# Side-chain swaps in a minibinder against a Gemmobacter HPt domain-containing protein

The binder covers a largely helical surface of an HPt domain-containing protein from Gemmobacter, where nonpolar side chains lie among small residues, acidic groups and arginines. All structures and binding effects here are model predictions, not experimental findings.

Target sequence: MFGWFRIEGFLMDLLDTSVIDDVRDALGDDAYLGFVRRMLSEMRGLGPVLTGLQGDPEALAQAAHRAAGSAVSVGASGLHGRLKAIEDSARAGGDCSALVGGLDAEIDATEAAIGALLA

Starting binder sequence: DRSSRDEERRIFRYMLKTLKEARQILKEYRRRSGDDGDDEAAEEAREQILIEAAFLFFNFFFYW

Predicted complex (target, then binder):
């Protein structure tokens, strides 16, 4: 359990503000906001894609793994956790339907939270 | 793997450092060209270059 035991608040946290601050410092706020919008827009198509991959666990896990990396890059710790859970469930042969079903709502909440943070 | 998380953080920070340097180079290039207009189009173009670089950089790194 690498570092998981120290995240208390933590199932409901959408954002890692330390990561966000680092990326904002590198890009500036305007470019950061554009980067976030593009990454989350790419992720919005994932629900149907992941649902369609339910018969191919390795492809499902790989798609979730890549998306989890995208979530890290924008500081979306909540999305990262959901996508990692999808990846882990896929590799274990589990049913990740509920996790996938919540994905778009969490993407919407993440975009709103980042927008409010930058406002 | 306990060492791989540290390596991922290190690579992520290196990517951010590279992007920050690219941003600075773009700002200095315009200054040296003697363009006395910091017009909105030039600033927007610089932002789009950074957005594209960040998008490609992070997608390339995590696409394995």
């Amino acid at each position: 359990m690498f570092g998981w035991f120290r995240i208390e608040g933590f199932l409901m946290d959408l954002l890692d503000t330390s990561v966000i601050d680092d990326v904002r410092d590198a890009l500036g706020d305007d470019a950061y906001l554009g980067f976030v919008r593009r990454m989350l827009s790419e992720m919005r198509g994932l629900g149907p894609v992941l649902t369609g991959l339910q018969g191919d666990p390795e492809a499902l896990a790989q798609a979730a793994h890549r998306a989890a990396g995208s979530a890290v890059s924008v500081g979306a710790s909540g999305l990262h956790g959901r996508l990692k859970a999808i990846e882990d469930s896929a590799r274990a042969g589990g049913d990740c339907s509920a996790l996938v079903g919540g994905l778009d709502a969490e993407i919407d909440a993440t975009e709103a939270a980042i927008g409010a943070l930058l406002a | 793997d306990r060492s791989s998380r540290d390596e991922e953080r290190r690579i992520f920070r290196y990517m951010l450092k590279t992007l920050k340097e690219a941003r600075q180079i773009l700002k200095e290039y315009r200054r040296r060209s003697g363009d006395d207009g910091d017009d909105e189009a030039a600033e927007e173009a610089r932002e789009q270059i950074l957005i594209e670089a960040a998008f490609l950089f992070f997608n390339f790194f995590f696409y394995w």

The 64-residue binder lays its first helix against target V19 to L27 and its second along target D30 to E42, ending in a loop near target R66. Below, residues not labelled as the target's belong to the binder. Each trial modifies the template, the best design so far, and only a predicted improvement replaces it.

## Trial 1: E52→D and Y63→S

In summary, E52→D with Y63→S is predicted to be neutral. In the second helix, D52 keeps the salt bridge to target R38, while S63 loses the tyrosine's contact with target R66. The ring therefore seems dispensable.

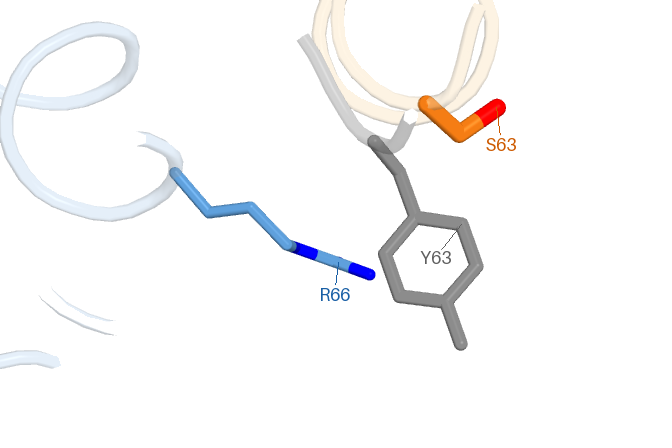
Y63→S near target R66, with the old side chain gray, the new one orange and target residues blue. These views use one predicted model apiece and draw its polar contacts as dashes; some don't hold up in repeat predictions, and the text doesn't count them.

## Trial 2: R23→F and E52→D

When R23→F and E52→D are introduced, the predicted complex is far weaker. R23, in the first helix, rests against target L27 in the template, but the variant cannot be placed reliably. Since trial 1 tolerates D52, replacing the flexible, charged arginine with a ring is the likelier cause.

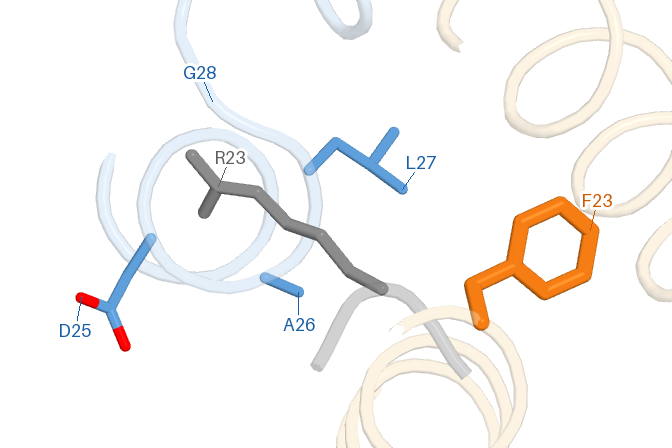
R23→F near target D25, A26, L27 and G28.

## Trial 3: F55→Y, N59→K and W64→Q

Carrying F55→Y, N59→K and W64→Q, the binder improves in predicted binding and becomes the template. Y55 keeps the packing against target R38, M39 and E42 and adds a hydrogen bond to that glutamate. K59 replaces a marginal contact with a salt bridge to the same residue, while Q64 gives up target H65. Pairing the carboxylate plausibly helps, though no swap is isolated.

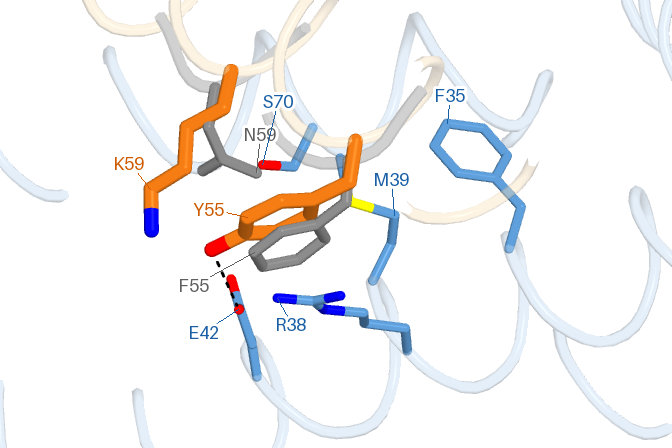
F55→Y and N59→K near target F35, R38, M39, E42 and S70.

## Trial 4: L50→V and F58→V

The L50→V, F58→V variant, modelled with the target, seems a weaker binder. V50 settles against target L27, and V58 adds target M39 to its contacts with target F35 and S73. However, L19 and A54 both lose target L27, suggesting that the smaller side chains together disturb the surrounding packing.

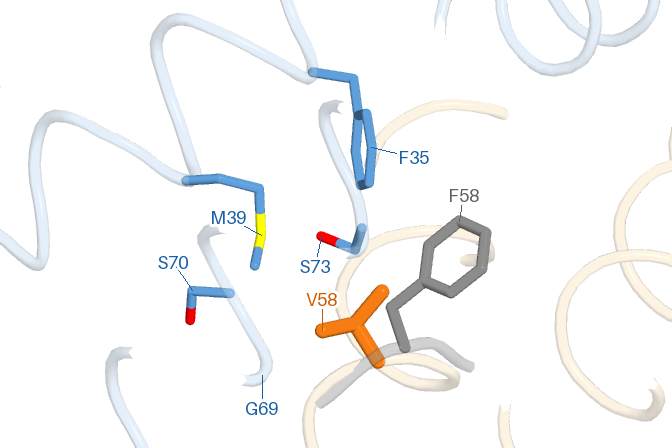
F58→V near target F35, M39 and S73.

## Trial 5: E47→D and E52→D

The prediction for E47→D with E52→D is an improvement, and both enter the template. D47 remains near the like charge of target D30 but now lies against target A31. D52 only grazes target R38, the former salt-bridge partner. These contacts do not clearly explain the gain.

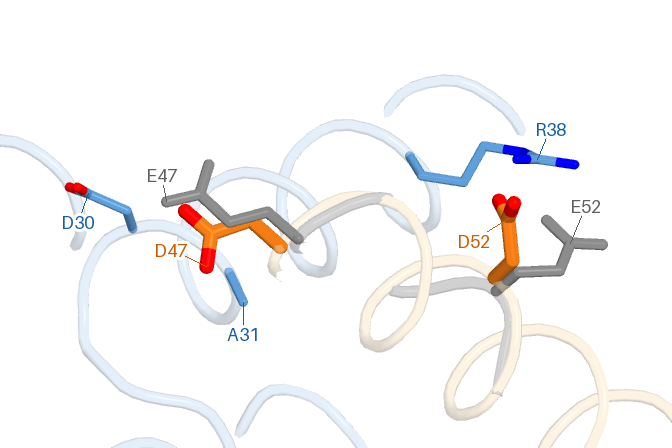
E47→D and E52→D near target D30, A31 and R38.

## Trial 6: D47→E and K59→L

With D47→E and K59→L introduced, the computed complex is much weaker. E47 loses target A31 while staying near target D30. Uncharged L59 loses both the lysine's packing against target M39 and its salt bridge to target E42. Either swap may contribute.

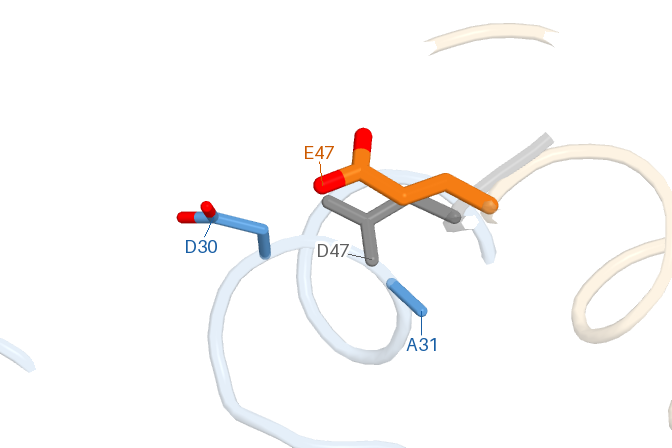
D47→E near target D30 and A31.

## Trial 7: D47→P, L50→V and Y63→F

Bearing D47→P, L50→V and Y63→F, the binder is severely impaired in predicted binding. In the template, D47 and L50 touch target A31 and Y63 skims target R66; the variant has no dependable bound arrangement. Proline may disrupt the second helix, though V50 also features in the predicted loss of trial 4.

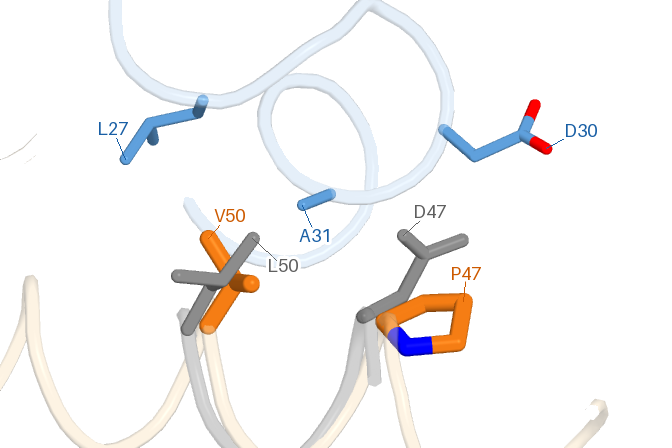
L50→V and D47→P near target L27, D30 and A31.

## Trial 8: L16→Y and F62→V

Modelled in complex, the L16→Y, F62→V variant appears to bind far more weakly. L16, in the first helix, fits against target D22, V23 and A26, whereas Y16 retains only the valine. R23 also loses a hydrogen bond to the backbone of target L27. V62 still meets target G69, so the bulky tyrosine is the stronger suspect.

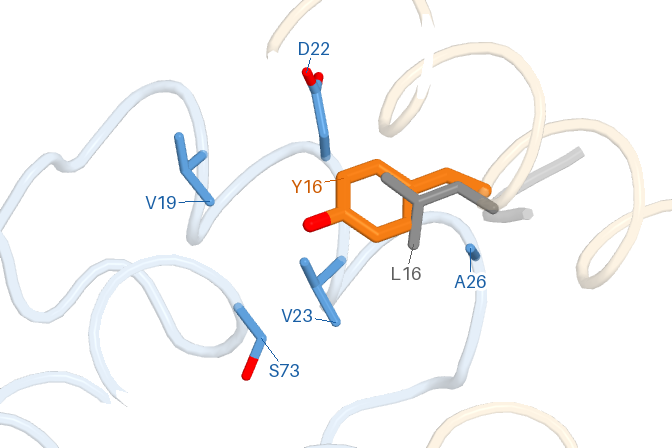
L16→Y near target V19, D22, V23 and A26.

## Trial 9: T18→I and F58→V

T18→I with F58→V amounts to a predicted improvement and gives the next template. Position 18 has no stable target contact before or after, while V58 again reaches target M39 alongside target F35 and S73. Y63 gains a hydrogen bond to target S70, although K59 loses its salt bridge and F62 leaves target G69. The contrast with trial 4 suggests that the result depends on the swap accompanying V58.

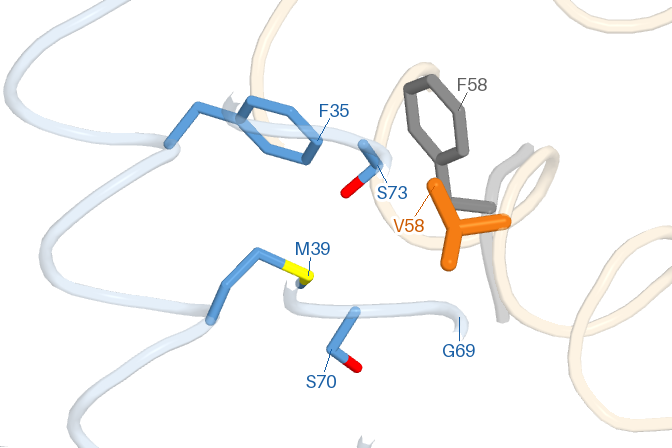
F58→V near target F35, M39, G69, S70 and S73.

## Trial 10: S4→T, F60→A and Y63→S

When S4→T, F60→A and Y63→S are introduced, predicted binding is about the same. Positions 4 and 60 hold no lasting target contact. S63 preserves the contacts with target R66 and S70 and adds a hydrogen bond to that arginine's backbone, so a small polar residue appears sufficient.

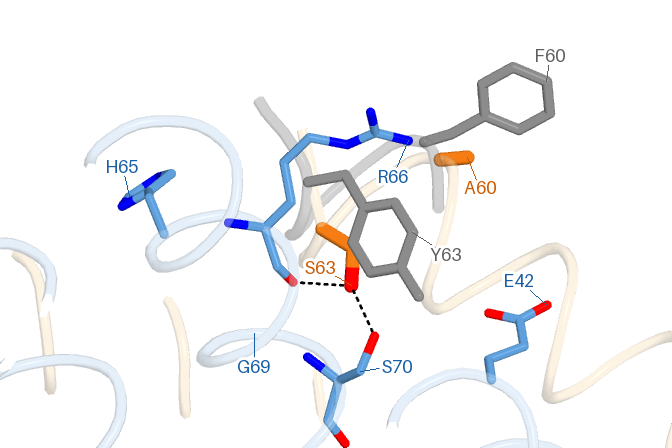
Y63→S and F60→A, with target E42, H65, R66 and S70.

## Trial 11: L16→Y, I51→L and V58→L

Carrying L16→Y, I51→L and V58→L, the binder is expected to bind far worse than the template. The original residues cover a nonpolar stretch including target V23, A31, F35 and M39, and no reliable complex emerges for their replacements. Y16 is again suspect, but the effects cannot be separated.

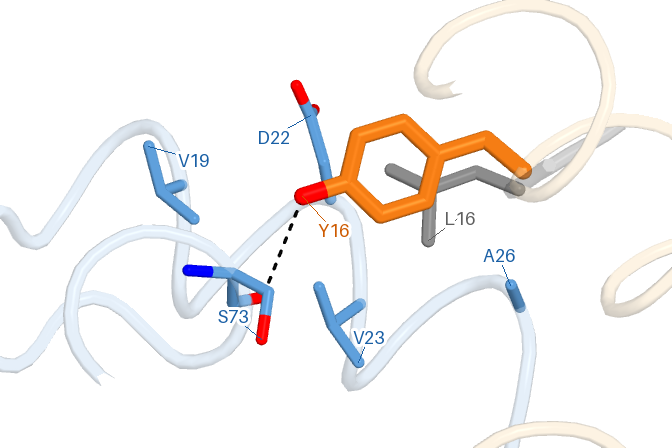
L16→Y near target D22, V23, A26 and S73.

## Trial 12: Y29→L and Y63→S

The modelled Y29→L, Y63→S variant seems no different as a binder. Neither residue at position 29 engages the target steadily. S63 stays against target R66 without the hydrogen bond to target S70, and K59 regains its salt bridge to target E42, perhaps compensating.

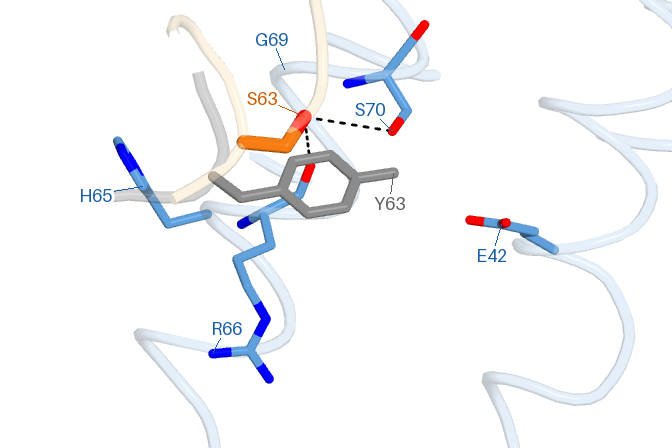
Y63→S near target E42, R66 and S70.

## Trial 13: I51→L and F62→Y

The prediction for I51→L with F62→Y is a large setback. In the second helix, L51 keeps target G34 and F35 but loses target A31. Y62 turns a glancing contact into packing against target G69 and V72, while F12 loses target V19. Side-chain branching at 51 may matter, although Y62 could share responsibility.

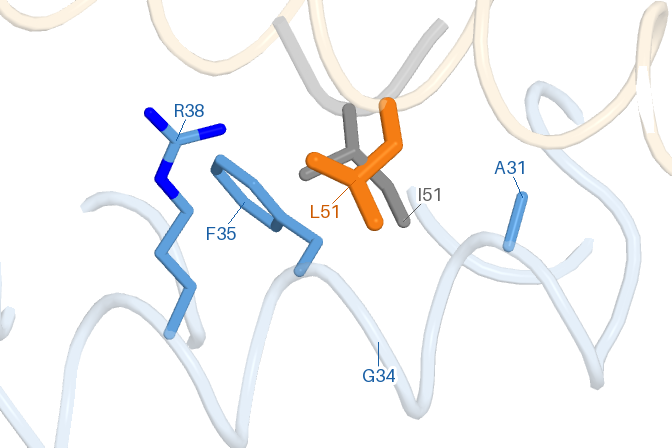
I51→L near target A31, G34, F35 and R38.

## Trial 14: R23→F and Y63→R

Once R23→F and Y63→R are introduced, the modelled complex is far weaker. F23 loses the packing against target L27, and its ring cannot donate the arginine's hydrogen bond to that residue's backbone. L19 also leaves target L27, and R63 loses target R66 and S70, possibly through repulsion between the arginines.

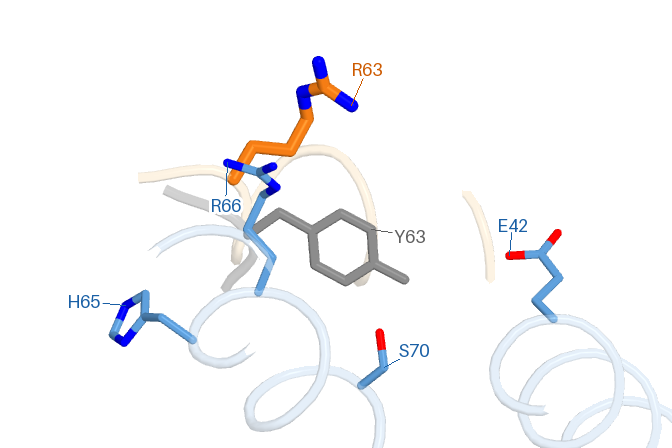
Y63→R near target H65, R66 and S70.

## Trial 15: I51→F, D52→N and Y63→Q

With I51→F, D52→N and Y63→Q, the binder is greatly impaired in predicted binding. F51 trades target A31 for target R38, and neutral N52 loses the salt bridge that D52 makes to that arginine in this template. The first helix also loses contacts with target L27. Q63 retains target R66 and S70, making the other two swaps likelier causes.

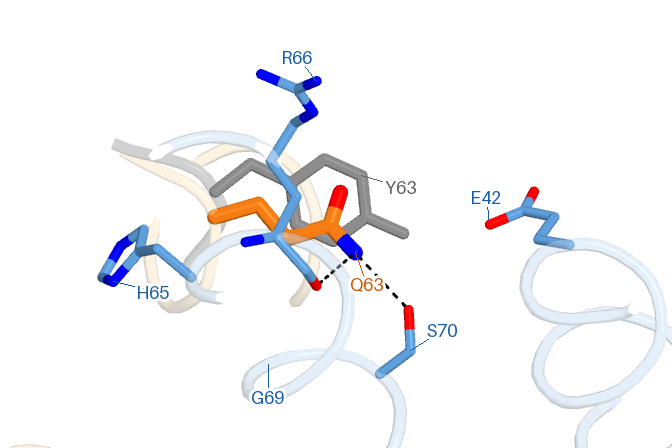
Y63→Q near target H65, R66, G69 and S70.

## Trial 16: R13→Q, R30→I and Y63→S

Modelled with the target, the R13→Q, R30→I, Y63→S variant seems a stronger binder and becomes the template. Q13 hydrogen-bonds to target D22, where R13 has no stable contact, and position 30 remains unengaged. S63 keeps target R66 but not target S70, which K59 now bonds while also pairing with target E42. Since earlier S63 variants are predicted neutral, Q13 is a plausible, unproven source of the gain.

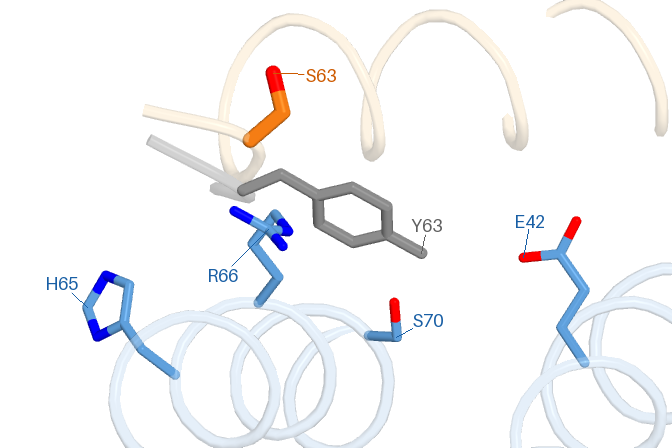
Y63→S near target E42, H65, R66 and S70.

## Trial 17: A54→Q and Q64→I

In summary, A54→Q with Q64→I is a large predicted setback. Q54 touches target F35 as the alanine does, and terminal I64 loses only a faint contact with target Q62. The contacts leave the result unexplained, though a larger polar residue may fit poorly against the aromatic ring.

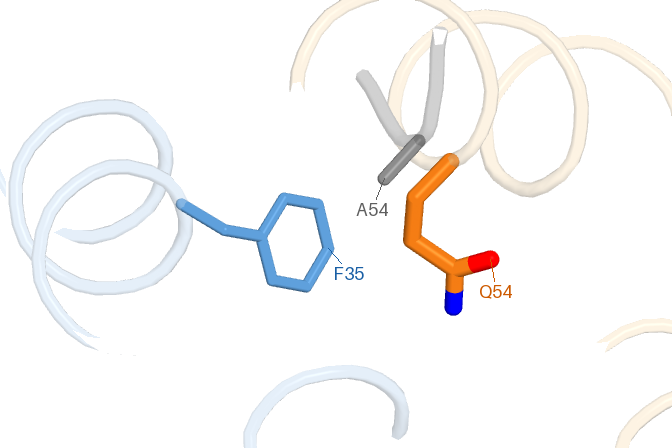
A54→Q near target F35.

## Trial 18: D1→S and I51→V

When D1→S and I51→V are introduced, the predicted complex is about as tight, so the template stays. Position 1 remains unengaged, and V51 preserves the contacts with target A31, G34 and F35. Valine shares isoleucine's β-branching, which may suit this patch better than leucine or phenylalanine does.

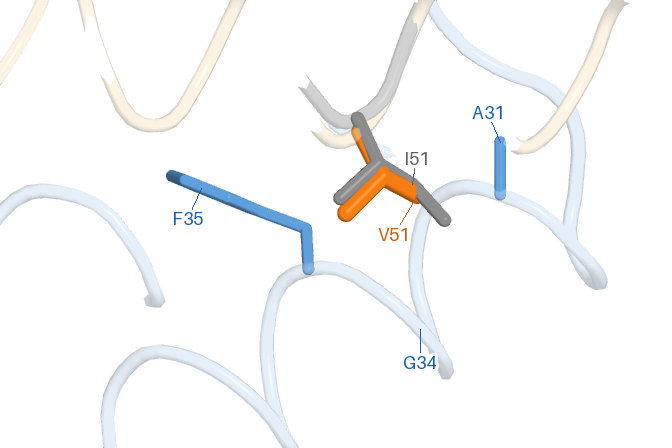
I51→V near target A31, G34 and F35.

## The final design and what the target wants

The best design comes from trial 16 and is predicted to bind far better than the start. It carries R13→Q, T18→I, R30→I, E47→D, E52→D, F55→Y, F58→V, N59→K, Y63→S and W64→Q.

Final binder sequence: DRSSRDEERRIFQYMLKILKEARQILKEYIRRSGDDGDDEAAEEARDQILIDAAYLFVKFFFSQ

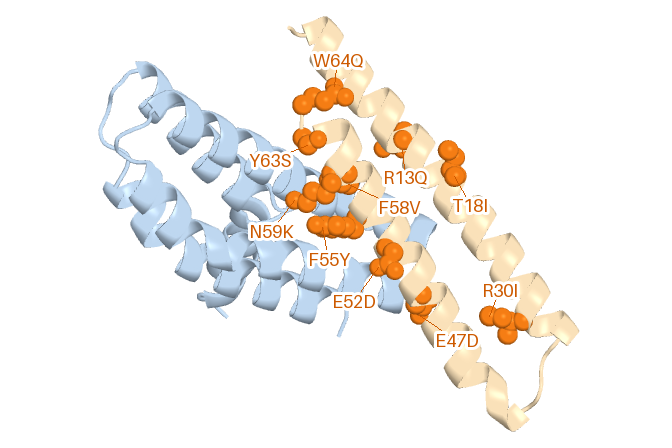
The final complex, with the target pale blue, the binder pale orange and side chains that differ from the start as orange spheres.

The predictions favor a closely fitted nonpolar centre. F12, L16 and L19 cover target V19, V23, A26 and L27. A β-branched residue at 51, alanine at 54 and valine at 58 surround target F35.

Around this centre they favor polar partners: Q13 for target D22, K20 for target D25, R23 for the backbone of target L27, and Y55 and K59 for target E42. The shorter acids are preferred as a pair at 47 and 52, and serine suffices at 63.

Because every trial combines swaps, warnings about single positions remain inferences. The predictions argue against aromatic rings at 16, 23 and 51, leucine at 51 or 59, proline at 47 and glutamine at 54.